Scientist: The target is phosphoribosyl-ATP pyrophosphohydrolase, an enzyme of histidine biosynthesis. Our binder is a nanobody, and both chains are numbered sequentially, without an antibody scheme.

Target: MKLSTLDQPLFDHLYSDIREFRSTFDLDIENPASLDAQADALHTSLAVEEMTELAEADSLVEQADAIVDSVYVLMGRLVHLGDKKIDDNIGISYLIDILLQMSERLGFSFIDCWNEVHSSNMSKVCRSQQQYDETEAFYAKQGVVLMASTKGDYIIAKCAQDVDVDGKLIRTGKVLKSVYYRPADLVKLVIR

Starting binder: EVQLLESGGGEVQPGGSLRLSCAASGFLSSSSIMSWYRQAPGKQREWVSTIFWKGFTLYAESVKGRFTISRDNAKNTLYLQMSSLRAEDTAVYYCAAGRYSLEKPSPYSEAENDYWGQGTLVTVKP

In silico complex, binder last:
């Protein structure tokens, strides 16, 4: 196996972040038995959709977003399987390496964009009781009752009981974004 | 304030074809996933097919090769072309839409859909 950009230290960084994401949101981790036909089809669909986004991207910002999202999804399958080593799934490691090389050719830092996207995804959870209390107050104004699920220092706000808000059905157990959630902003990272 | 409205249901002979439509009004996110579900009399509602925002399609095993899901983003409309219909396809067919997020477990789950249509009845005669 010959990779140009992806090495084990970088792979470990990506793996650790996706493991954190999946564990936080109660997605399967390191459990190949749970990768049934539906889970396999989902992982495939996400990869195809993100690579299609990349193929259709018309700006540097869109290209950066699609490259990061493609790697995010590909790593999702590896973490689900427990493929912790760079050579456990050679085909996916080559795909990731090619995506990293595209970022080099486009002239932006993959890892800076990755960290921004991952930080944004993790900002969906509350990081303190104060953040949770503010989030609870925000949803209470809309008639949404919350319950908390704790993962280490993270507090995940979930809908406590089914509710219809302006025609949108919110089901018990649905993860609701912290009021401190921030969308990823890649503009500053790719336009210099 | 998205509203989904199904149409195209009716009676058909075995082996026949129908095309269902689902018109969406209001704003759907660019990352919206749309699906068809069906509920036969006395049975639980079951997933039929899903189409992703860039057009990737998934089908329940019972309908593969007979049903085709598609969407027209310009018309904000979802379609289900059904062919080779059988008696077991008799059901109320529901259109559903939800926003995909990586933290959600599966687009097949009914709980992941934010909006539902009222349903359209398809009857395949004995």
């Amino acid at each position: 196996m010959k990779l140009s950009t992806l090495d084990q230290p970088l792979f470990d960084h990506l793996y650790s972040d996706i493991r954190e994401f999946r564990s936080t949101f109660d997605l399967d981790i390191e459990n190949p038995a749970s990768l049934d036909a539906q889970a396999d089809a989902l992982h495939t669909s996400l990869a195809v959709e993100e690579m299609t986004e990349l193929a259709e991207a018309d700006s540097l910002v869109e290209q950066a977003d699609a490259i990061v999202d493609s790697v995010y999804v590909l790593m999702g399958r590896l973490v689900h399987l427990g493929d912790k080593k760079i050579d456990d799934n050679i085909g996916i490691s080559y795909l990731i390496d090619i995506l990293l090389q595209m970022s080099e050719r486009l002239g932006f830092s993959f890892i800076d964009c990755w960290n921004e996207v991952h930080s944004s995804n993790m900002s969906k959870v509350c990081r303190s009781q104060q953040q949770y209390d503010e989030t609870e107050a925000f949803y209470a104004k809309q008639g949404v009752v919350l319950m908390a699920s704790t993962k280490g220092d993270y507090i995940i706000a979930k809908c406590a009981q089914d509710v219809d808000v302006d025609g949108k059905l919110i089901r018990t157990g649905k993860v609701l974004k912290s009021v401190y959630y921030r969308p990823a902003d890649l503009v500053k990272l790719v336009i210099r | 304030e998205v509203q989904l409205l199904e149409s195209g249901g009716g009676e058909v002979q075995p082996g026949g074809s129908l095309r269902l439509s689902c018109a969406a009004s209001g704003f759907l996110s660019s990352s919206s996933i749309m699906s068809w579900y069906r509920q036969a009399p006395g049975k639980q509602r079951e997933w039929v097919s899903t189409i992703f925002w860039k057009g990737f399609t998934l089908y329940a095993e019972s309908v593969k090769g007979r049903f085709t899901i598609s969407r027209d983003n310009a018309k904000n409309t979802l379609y289900l072309q059904m062919s080779s219909l059988r008696a077991e396809d008799t059901a109320v067919y529901y259109c559903a839409a939800g926003r995909y997020s990586l933290e959600k477990p599966s687009p097949y789950s009914e709980a992941e859909n934010d909006y539902w249509g009222q349903g359209t009845l398809v009857t395949v005669k004995p």

What is the site like?

Colleague: It is mostly helical. The target offers an acidic stretch around E49, E53 and E56, aromatic residues F21, F25 and Y72, and basic residues including K124, K168 and K174. Every structure and binding outcome here is computed, with nothing measured.

Scientist: The first trial is K54N, in the binder's CDR2. What happens?

Colleague: It is a large predicted loss. The lysine lies against target E49, T52, E53 and E56, with a backbone hydrogen bond to E49 and a salt bridge to E56. Asparagine lacks that reach and charge, which may be why the variant cannot be placed reliably.

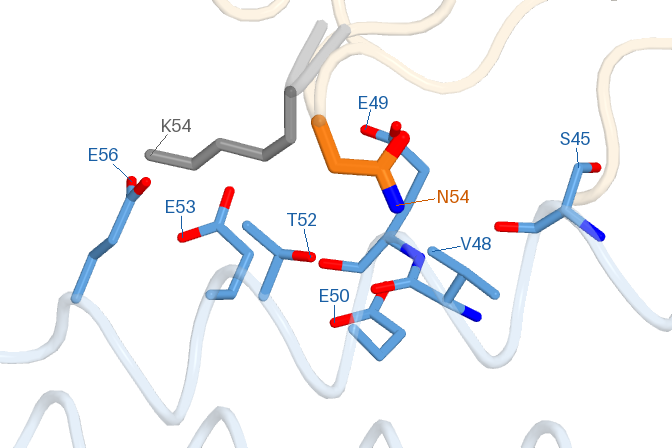
K54N laid onto the earlier pose, with the old side chain gray, the new one orange and target residues, including E49, E53 and E56, blue. Here and below, any dashes link polar atoms that lie close in one sampled model; the text follows the consensus of the predictions, so the two can differ.

Scientist: What about F52L, also in CDR2?

Colleague: That mutation is predicted to strengthen binding, so this variant becomes the parent sequence. Either side chain contacts target S45 and E49, but binder W53 now meets target L46 and makes a backbone hydrogen bond to E49. Binder K54 loses its packing against target E56 while keeping the salt bridge. The smaller leucine may let the loop settle differently.

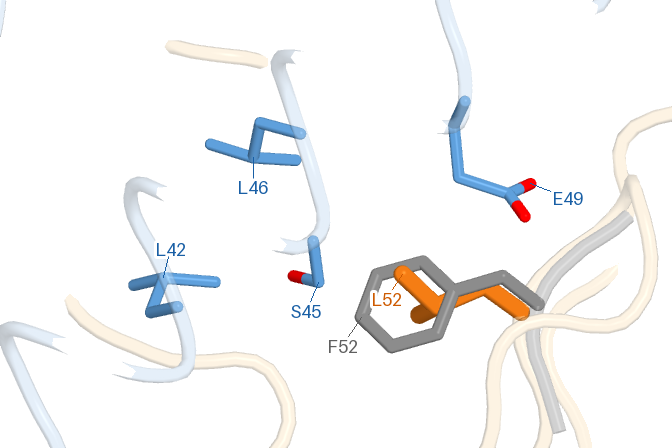
F52L beside target S45, L46 and E49.

Scientist: And K104D, in CDR3?

Colleague: It is expected to hurt badly. The lysine sits near target K174, a like charge, so reversing it looks attractive. Yet the variant has no dependable pose, and the contacts don't explain why.

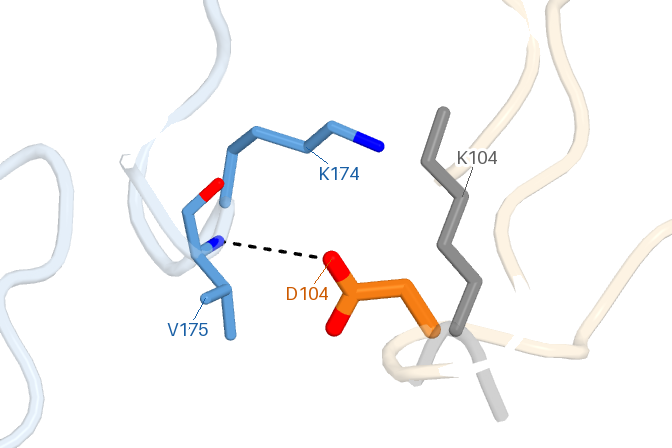
K104D with target K174 and V175.

Scientist: How does K54N fare with L52 in place?

Colleague: Again, a large predicted loss. Asparagine hydrogen-bonds to target S45, giving up the lysine's contacts along the acidic helix, and binder L52 leaves target S45 and E49. New contacts, including a salt bridge from binder D114 to target K168, apparently cannot compensate.

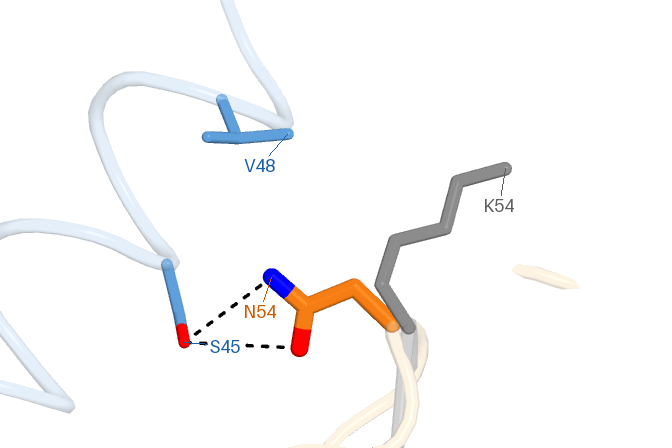
K54N near target S45 and V48, with the old binder laid onto the new pose.

Scientist: What does Y108P do in CDR3?

Colleague: It is predicted to weaken binding greatly. Tyrosine rests against target Q38 and hydrogen-bonds to its backbone, whereas proline only grazes it. Binder A111 also loses contact with target R171. Proline cannot donate a hydrogen bond and may distort the loop.

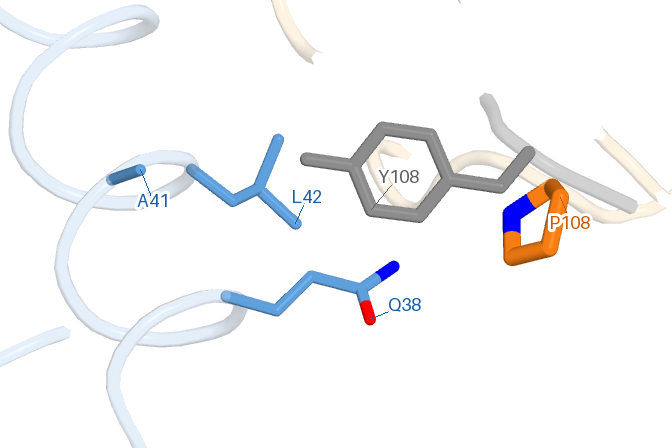
Y108P beside target Q38, A41 and L42.

Scientist: How about K104A?

Colleague: A predicted gain, and it joins F52L in the parent sequence. Alanine only brushes target L27, so the benefit plausibly comes from removing a positive charge near target K174. Aspartate removes it too and fares badly, so the preference may be for something small and neutral.

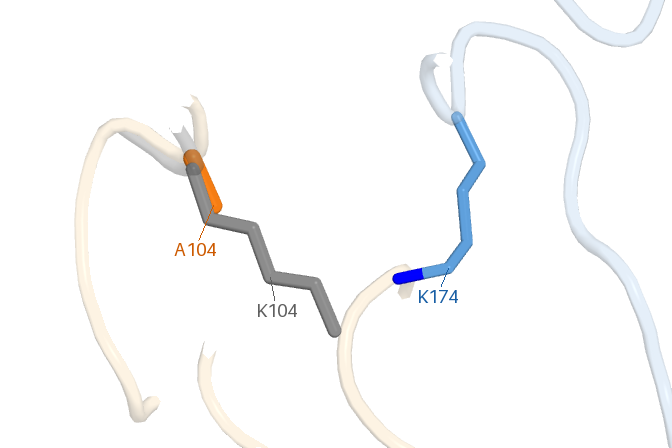
K104A near target K174.

Scientist: Back in CDR2, what comes of W53Y?

Colleague: Predicted binding falls sharply. Tryptophan contacts target L46 and E49, with a backbone hydrogen bond to E49 and a hydrogen bond to E53. Tyrosine keeps only the packing against E49, suggesting that the indole's size and shape matter.

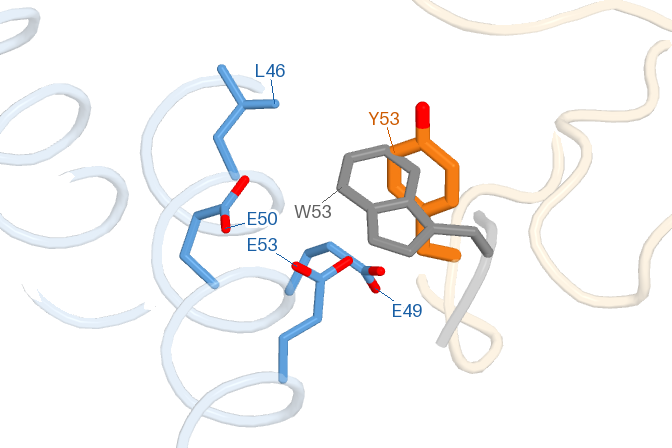
W53Y among target L46, E49, E50 and E53.

Scientist: And the CDR3 mutation N113D?

Colleague: That is a large predicted loss. Asparagine makes only glancing contact with target L169, yet with aspartate the binder has no trustworthy placement. The shape is similar and the charge is new, but the contacts offer no explanation.

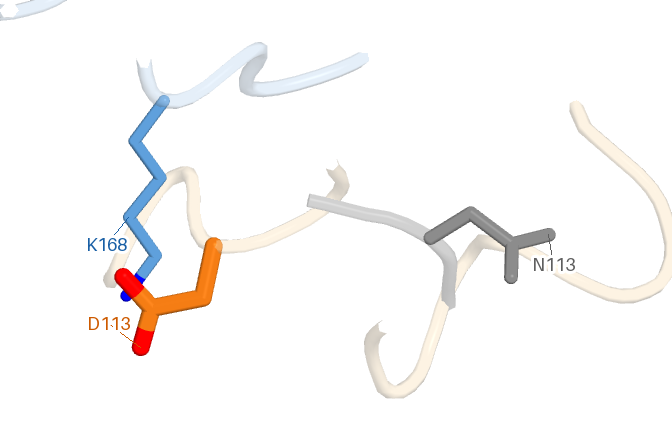
N113D laid onto the earlier pose, near target K168.

Scientist: What happens with Y108E?

Colleague: It is expected to hurt a great deal, and no reliable pose emerges. Glutamate has neither the ring nor the hydroxyl donor, so it probably cannot reproduce tyrosine's packing and hydrogen bond at target Q38.

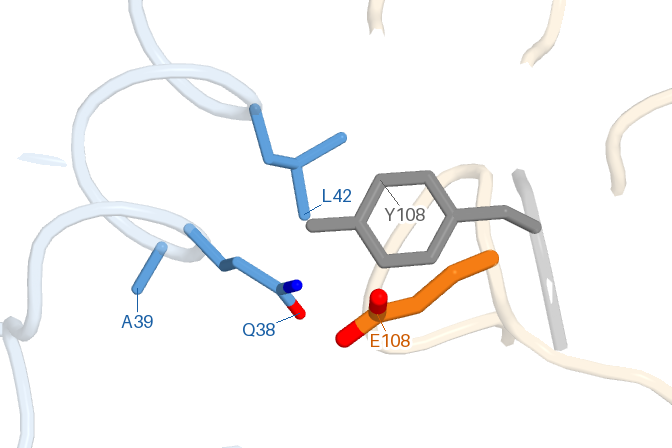
Y108E laid onto the earlier pose, beside target Q38, A39 and L42.

Scientist: What about K54F?

Colleague: It is predicted to weaken binding severely, leaving the pose uncertain. Phenylalanine offers bulk but cannot form lysine's salt bridge to target E56. Together with asparagine, it suggests that this acidic patch favors a long, positive side chain.

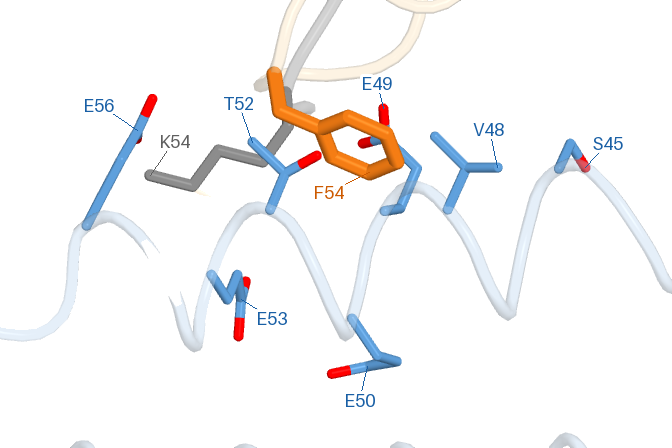
K54F laid onto the earlier pose, with target E49, T52, E53 and E56.

Scientist: And Y108P, now that the parent sequence has A104?

Colleague: Still a large predicted loss, this time without a credible pose. Removing the charge at binder position 104 does not seem to make the tyrosine's hold on target Q38 dispensable.

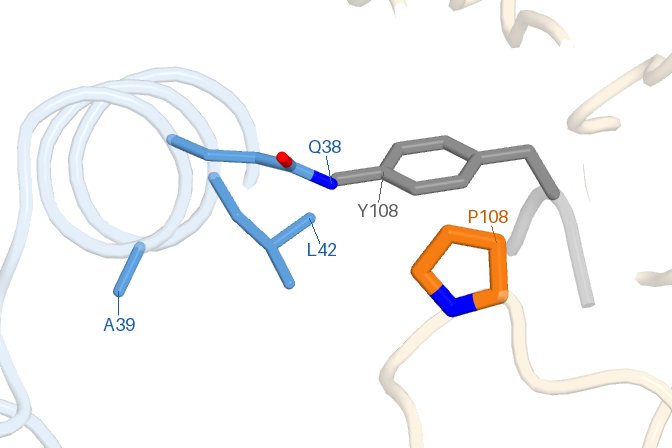
Y108P with target Q38, A39 and L42.

Scientist: How does L102M, in CDR3, turn out?

Colleague: It is expected to help, and enters the parent sequence. Leucine sits against target F21 and Y72. Methionine keeps those contacts and also reaches target D69, so its longer, flexible chain may fit this space better.

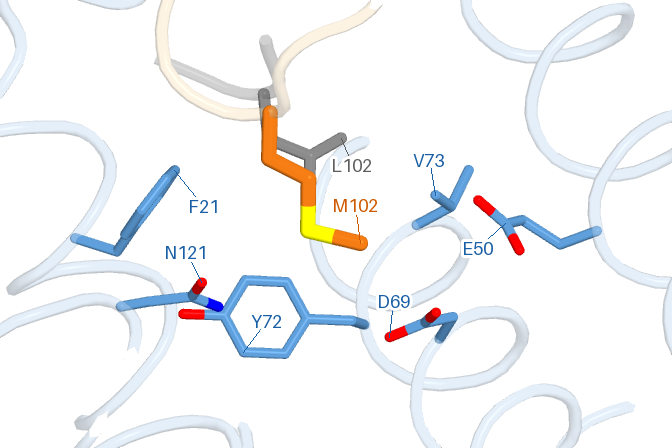
L102M among target F21, D69 and Y72.

Scientist: What about its neighbor, E103D?

Colleague: That trial gives a predicted loss. Both acids form a salt bridge to target K124 and touch F25, but aspartate gives up packing against target K124 and V175. It gains contact with target F21, and binder E110 pairs with target R171, yet glutamate's extra reach seems to be worth more.

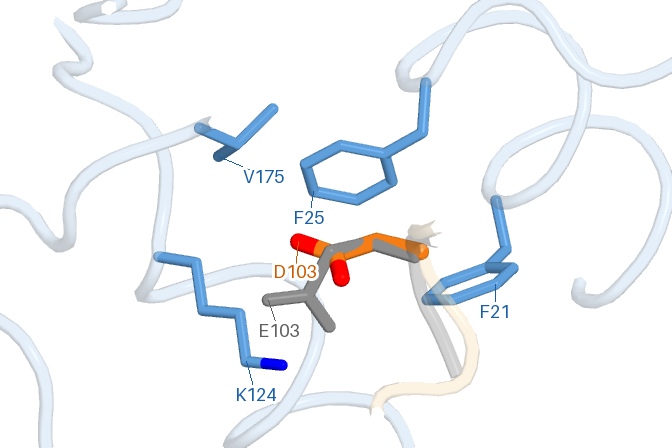
E103D with target F21, F25, K124 and V175.

Scientist: And Y100F, in the same loop?

Colleague: The predicted loss is large. Either ring contacts target L46, but elsewhere binder P105 leaves target L27, binder A111 leaves target R171, and binder Y108 loses its hydrogen bond to target Q38. The hydroxyl may support the loop's shape, though no direct contact accounts for it.

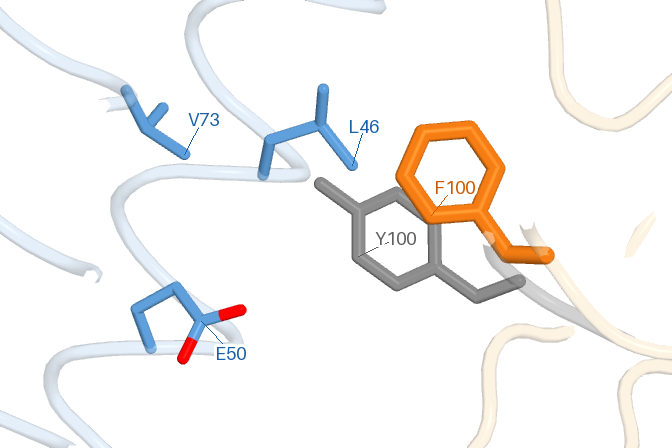
Y100F beside target L46, E50 and V73.

Scientist: What does D114F do, also in CDR3?

Colleague: It is predicted to weaken binding greatly. Aspartate lies against target K168, pairs backbone to backbone with L169 and forms a salt bridge to K174. Phenylalanine holds no lasting contact, the pose shifts, and the same contacts of binder P105, Y108 and A111 disappear. Others form, such as binder W47 against target Q38, but the acid appears to be an anchor they cannot replace.

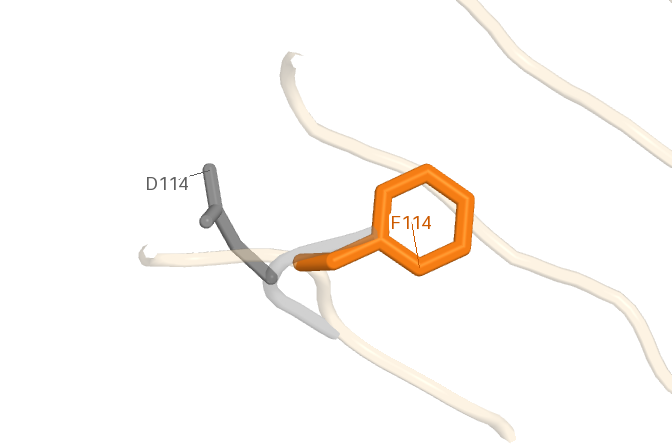
D114F, with the old binder laid onto the new pose and no target residue near enough to draw.

Scientist: Which design is best overall?

Colleague: The one carrying F52L, L102M and K104A. It has a confidently modelled interface and is a large predicted gain over the start.

Final binder: EVQLLESGGGEVQPGGSLRLSCAASGFLSSSSIMSWYRQAPGKQREWVSTILWKGFTLYAESVKGRFTISRDNAKNTLYLQMSSLRAEDTAVYYCAAGRYSMEAPSPYSEAENDYWGQGTLVTVKP

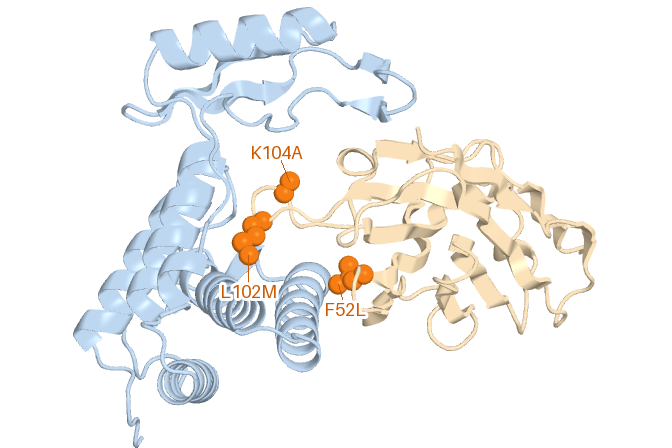
The final complex, with the target pale blue, the binder pale orange and the side chains changed by F52L, L102M and K104A as orange spheres.

Scientist: So what does this target want from a binder?

Colleague: The predictions favor a CDR2 fitted to the acidic helix: leucine at 52, tryptophan at 53 and lysine at 54, with binder F56 alongside and backbone hydrogen bonds converging on target E49. In CDR3 they favor tyrosines at 100 and 108, methionine at 102 against the target's aromatic residues, and a small, neutral residue at 104. Glutamate at binder 103 and aspartate at 114 complement target K124 and K174.

They argue against removing the binder's salt bridges, charging position 104 or putting aspartate at 113. Even conservative swaps deserve caution, since W53Y, Y100F and E103D are all expected to hurt.